# Designing a minibinder against ModC

The target is ModC, the ATP-binding component of a molybdenum ABC transporter from Gammaproteobacteria.

Target sequence: MSLVINKLSSSIDNKILFNEVSFTITNGNFGLLTGESGIGKSTLLNNIAGLNKPDFGEVILNKKVLSNEATFLPPEKRKIGFVFQDFALFPHINVTKNILFSETATENDLYFEVINELKLESHLLKKPHQLSGGLKQRVAIARALLMKPDLLLLDEPCSNLDTQNSDNVKSLLKEYVSSQKIPCLIVSHDTDMFEEINISENIILN

Starting binder: SIEEEIKKVFEEMLKALSDGNEKEVRKAKEELVEHLGGKFSFEEFKGILKEIKENNLRPSSKELAHIFQQLRIEAGGRQ

Computed backbone of the complex, before any changes:
Amino acid sequence: MSLVINKLSSSIDNKILFNEVSFTITNGNFGLLTGESGIGKSTLLNNIAGLNKPDFGEVILNKKVLSNEATFLPPEKRKIGFVFQDFALFPHINVTKNILFSETATENDLYFEVINELKLESHLLKKPHQLSGGLKQRVAIARALLMKPDLLLLDEPCSNLDTQNSDNVKSLLKEYVSSQKIPCLIVSHDTDMFEEINISENIILN
Amino acid sequence: SIEEEIKKVFEEMLKALSDGNEKEVRKAKEELVEHLGGKFSFEEFKGILKEIKENNLRPSSKELAHIFQQLRIEAGGRQ
Repeated sequence: MSLVINKLSSSIDNKILFNEVSFTITNGNFGLLTGESGIGKSTLLNNIAGLNKPDFGEVILNKKVLSNEATFLPPEKRKIGFVFQDFALFPHINVTKNILFSETATENDLYFEVINELKLESHLLKKPHQLSGGLKQRVAIARALLMKPDLLLLDEPCSNLDTQNSDNVKSLLKEYVSSQKIPCLIVSHDTDMFEEINISENIILN
Repeated sequence: SIEEEIKKVFEEMLKALSDGNEKEVRKAKEELVEHLGGKFSFEEFKGILKEIKENNLRPSSKELAHIFQQLRIEAGGRQ
């Protein structure tokens, strides 16, 4: 079972961002999407999540067509955990409520493990504006994991983290992706940042 | 662009909230749903606006769009 991207093409304001991108990430494995900073990498993630329609191509998750010429499943029906580069935390509720926002999220062993691994215990009652960028990033990751998704899409997931917290996030992601047997696509401009994660699919946008 | 439309609607909503005009806040929410799709409660929407205003938060149009798109993504597991 896998994420399959077949000849995906997209443009914004008549500017081609990418054309006929194809790759596969099997369950339990990581893909790494690299390229210079720009709209193209985030647009590819948005196409996969159903936030924007691609011009052409297919998005298939576990043999279910999420998007093609005939079909466009909206994001709320895709079961995708998504971490935006700017974290997109809900500003009106605290850390705990952000992490447990999805109906599928519960205060269980996974929740306490994630809170401990990401060192969030002393921040649970804070609202997003009271958090550093690194804390916001870790909260967004926790929210995505607690949703129990069929696919993880992570936009620059370690960019605001010191070495120790980055290592903690990577270790948590490796264990989660392996144990839950889902694909994970990481977008990064720094290929060296994820050397310790075994990347099964490298995708370069130029 | 959609981001420009979202920012414009958001500014109208902040003004309506400051004026205590819940009818206009509700109308602005409906306009935003038309642009972004999905469903989210009026109370969550109003809570977001109130928090932004009370703490003088200055999200960009892109950040606002991402917050509401994230509500769409997460709403698949909520009513």

All structures and binding outcomes described here are computed predictions, not measurements.

## Helix 4 and the target's hydrophobic surface

The first candidate is H66->R + Q69->Y + E74->L, all in binder helix 4. H66 touches target F84 and hydrogen-bonds to D86, Q69 rests on target L51, and E74 lies against target F90, F101 and R143. If you make these mutations, predicted binding goes up, and this becomes the running best.

R66 forms a salt bridge with target D86, Y69 stays on target L51, and L74 adds target M147 to its neighbors. Leucine plausibly suits this largely hydrophobic patch better than a charged glutamate, though no mutation can take the credit alone.

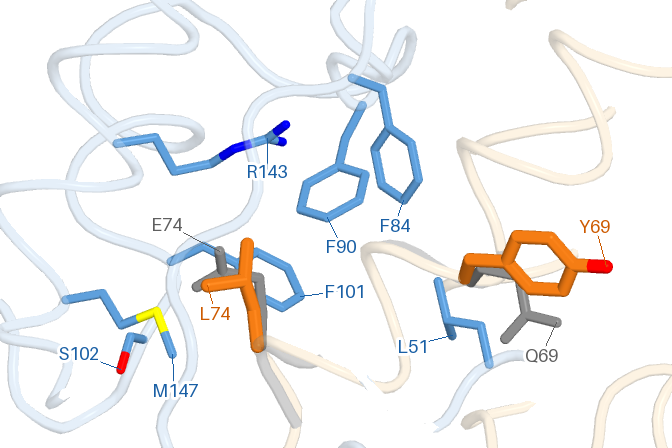
E74->L and Q69->Y, with old side chains gray, new ones orange, and target residues including L51, F90, F101 and M147 blue. The close-ups each come from a single predicted structure, whose polar contacts are dashed; some don't hold up in repeat predictions, and the text doesn't count them.

## Behind the interface and along its edge

M13->V changes a helix 1 residue with no lasting target contact. Put simply, it is predicted to make the binder stick less tightly, so M13 stays. V13 also makes no steady contact, and a new hydrogen bond from binder E44 to target H92 does not explain the loss. Valine may support the helix less well.

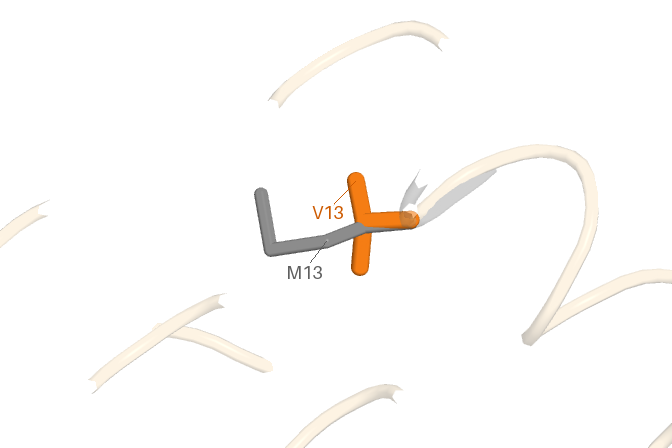
M13->V, with no target residue near enough to draw.

L49->A shortens a helix 3 side chain that does not engage the target. Computed for this mutation: tighter binding, and it joins the running best. A49 stays off the interface, but binder I67 gains contact with target F90. The benefit is presumably indirect, perhaps through how the helices settle together.

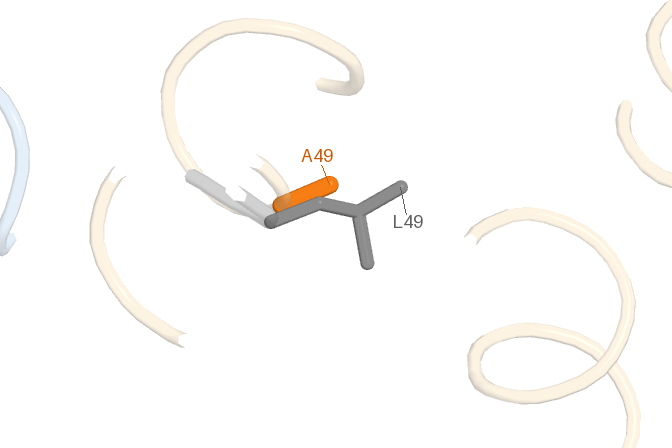
L49->A, with no target residue within drawing range.

Next comes K29->Y + S41->A + G77->L. K29 in helix 2 and S41 in a loop lack steady target contacts, while loop residue G77 makes backbone hydrogen bonds with target E103 and T104. If you make these mutations, modelled binding stays about the same, and the running best stands. L77 only grazes target E103, so those bonds may be dispensable.

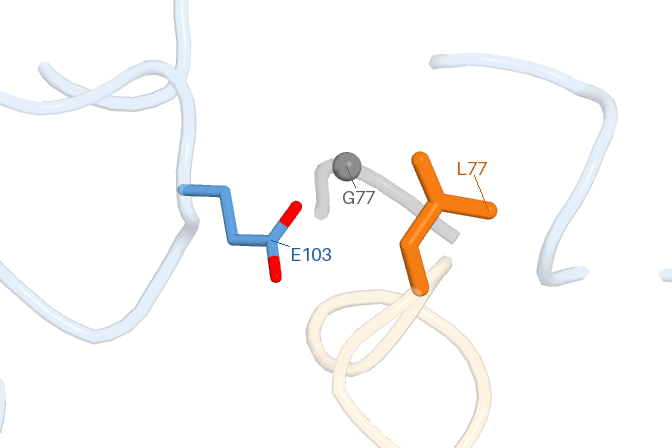
G77->L near target E103, with the old binder laid onto the new pose.

## The patches around target H92 and D86

In I48->S + E51->Y + Y69->V, helix 3 residues I48 and E51 both start against target P91 and H92, with E51 also salt-bridged to target K127. Y69 rests on target L51. Put simply, this candidate is predicted to stick far less tightly, and it is dropped.

S48 and Y51 hydrogen-bond to target H92 and H129 respectively, and V69 touches target L51 and F84. However, the salt bridge disappears, and binder I73 loses target F82 and F84. The new polar contacts probably cannot repay the lost charge pairing and hydrophobic bulk.

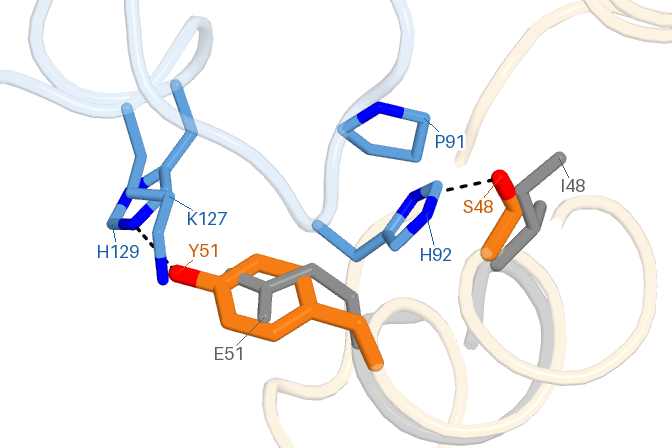
E51->Y and I48->S beside target P91, H92, K127 and H129.

Before N55->D + R66->N + G77->S, N55 in helix 3 brushes target H129, R66 pairs with target D86, and G77 bonds to the target backbone. Computed for the trio: roughly unaltered binding, so the running best is unchanged. D55 and S77 make only glancing contacts. N66 keeps target F84 and hydrogen-bonds to D86, suggesting that a neutral donor can stand in for the salt bridge.

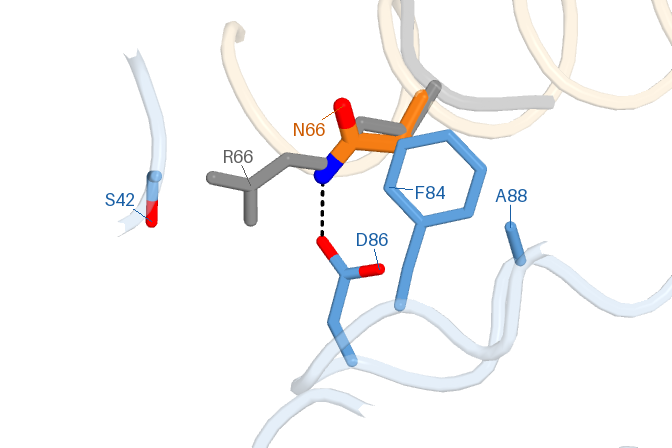
R66->N among target S42, F84, D86 and A88.

I2->K + F42->L + E63->Q alters two residues without steady target contacts, in helices 1 and 3, along with E63 in helix 4, which sits against the similarly negative target D86. If you make these mutations, predicted binding goes up, and all three are carried forward.

Q63 still touches target D86, K2 grazes target L51, and L42 remains off the interface, while binder I67 loses target F90. Relief of charge repulsion is the likeliest explanation, although E63->Q is not tested alone.

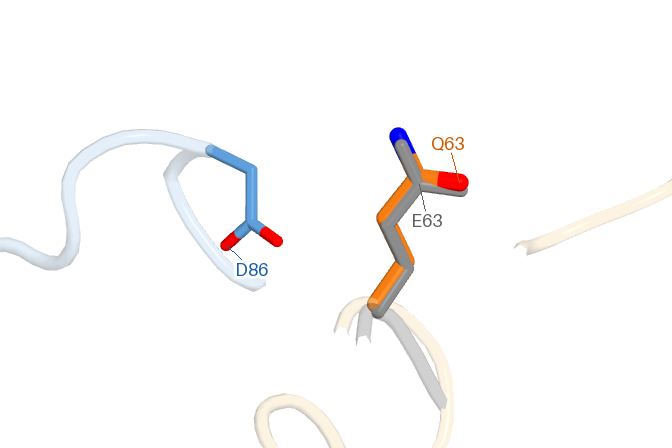
E63->Q next to target D86.

## The binder's periphery

K2->Q replaces the lysine that skims target L51. Put simply, the binder is expected to stick much as before, and K2 is retained. Q2 has no steady target contact, which suggests that the lysine's charge and light touch contribute little.

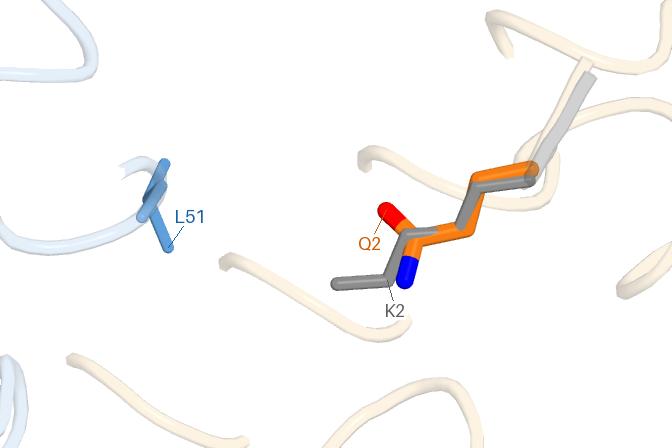
K2->Q near target L51.

E12->K reverses a charge in helix 1, at a position without a regular target partner. Computed for this reversal: essentially unaltered binding, and it is not adopted. K12 finds no partner either, probably explaining the indifference.

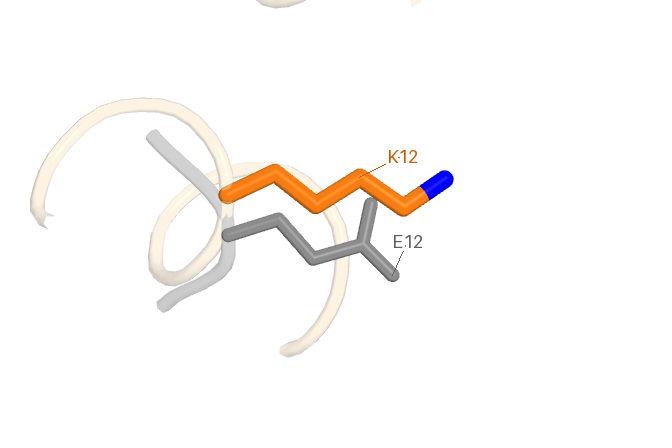
E12->K, with no target residue close enough to show.

G77->L now appears alone, in a running best where G77 only brushes target E76 and E103. If you make this mutation, predicted binding more or less stays put, and glycine remains. L77 lightly touches target E103. Together with the earlier leucine and serine candidates, this points to a tolerant loop position.

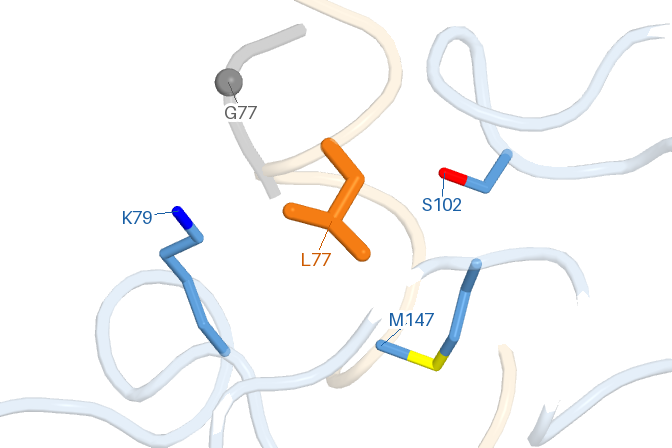
G77->L with target K79, S102 and M147.

S18->D + R26->E + K50->E adds negative charge to helices 1, 2 and 3, at sites lacking steady target contact. Put simply, the modelled binder sticks about as well as before, and the running best stands. None of the new side chains engages the target, so charge at these sites seems to matter little.

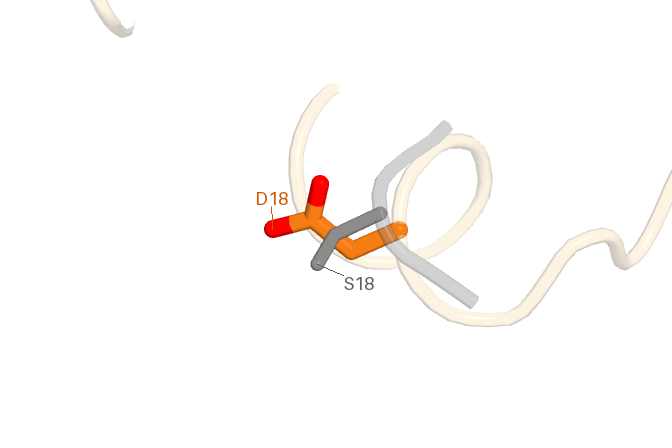
S18->D, with no target residue close enough to appear.

## Helix 4 against target F84, F90 and F101

In L32->A + L74->N + R78->H, L32 is off the interface in helix 2, L74 nestles against target F90, F101, R143 and M147, and loop residue R78 forms a salt bridge with target E103. Computed for this candidate: much weaker binding, so it is set aside.

N74 touches only target F101 and S102, H78 has no steady partner, and binder I73 loses target F82 and F84. Asparagine probably fits the hydrophobic patch poorly, but the missing salt bridge or looser binder packing around A32 could contribute.

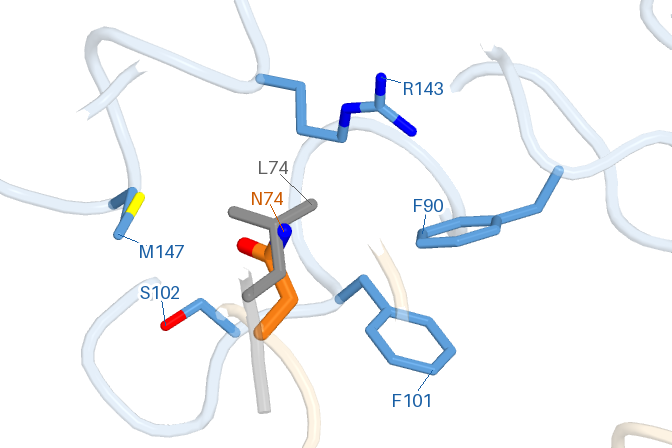
L74->N among target F90, F101, S102, R143 and M147.

The next candidate is L57->Q + I67->W + Q70->N. Loop residue L57 leans on target H129, and I67 on target A88 and P91. Q70 hydrogen-bonds to the backbone of target F82 while touching F84, F90 and R143. If you make these mutations, predicted binding falls sharply, and none is kept.

Q57 makes only faint contacts. W67 and N70 bond to the target backbone at L89 and A88 respectively, but N70 misses target F82 and R143. Asparagine is one carbon shorter than glutamine and may lack the reach, though the other mutations could share the blame.

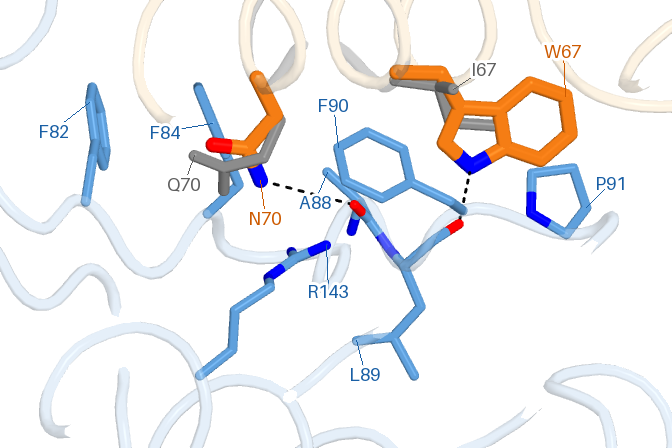
Q70->N and I67->W with target residues including F82, A88, L89 and R143.

Q63->H + R66->W + Q70->F changes Q63 and R66, both in contact with target D86, and Q70, bonded to the backbone of target F82. Put simply, this binder is predicted to stick far less tightly, and the running best holds. Its placement on the target is too uncertain to assign contacts. Phenylalanine cannot make glutamine's side-chain hydrogen bond, and the rings may crowd the interface, but the cause remains a guess.

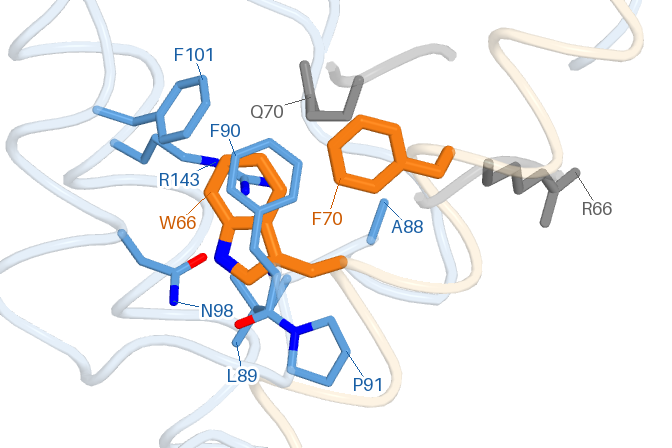
Q70->F and R66->W laid onto the earlier design's pose, near target residues including A88, F90, F101 and R143.

I67->S + Y69->W + L74->F starts from I67 on target A88 and P91, Y69 on target L51, and L74 in the patch around target F90 and F101. Computed for these mutations: weaker binding, and they are not kept.

S67 trades its packing for a hydrogen bond to the backbone of target L89. W69 stays on target L51, while F74 adds target A144 and a bond from its own backbone to target S102. Binder Q70 loses target R143, and binder I73 loses target F84. Lost packing at 67, or bulk at 74 displacing its neighbors, may outweigh the gains.

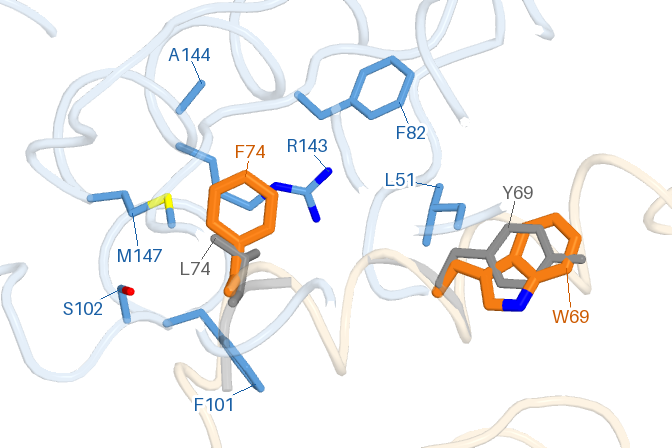
L74->F and Y69->W with target residues including L51, F101, A144 and M147.

## The whole interface

The best design overall carries I2->K + F42->L + L49->A + E63->Q + H66->R + Q69->Y + E74->L and is predicted to bind far better than the starting binder.

Final binder: SKEEEIKKVFEEMLKALSDGNEKEVRKAKEELVEHLGGKFSLEEFKGIAKEIKENNLRPSSKQLARIFYQLRILAGGRQ

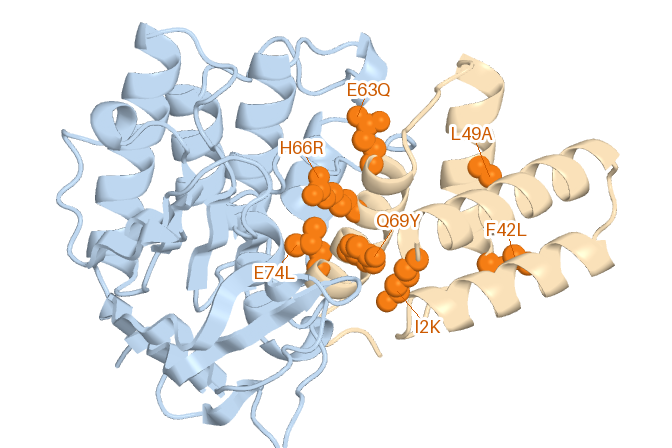
The final complex, with the target pale blue, the binder pale orange, and side chains that differ from the start as orange spheres.

The predictions favor an interface carried by binder helix 4. Hydrophobic I67, L71, I73 and L74 cover the target's phenylalanine-rich surface, Y69 rests on target L51, and Q70 reaches the backbone of target F82. Beside target D86, they favor a neutral residue at binder position 63 and a hydrogen-bond donor at 66. On helix 3, they favor hydrophobic I48 against target P91 and H92, acidic E51 opposite target K127, and alanine over leucine at 49. Binder N55 and L57 meet target H129, while binder R72 and R78 pair with target E76 and E103.

The predictions disfavor valine at binder position 13. They also disfavor combinations that put small polar residues at 48, 67 or 74, replace Q70, or load helix 4 with more aromatic bulk, though these lessons rest on grouped mutations. New hydrogen bonds appear to be a poor trade for the hydrophobic packing already in place.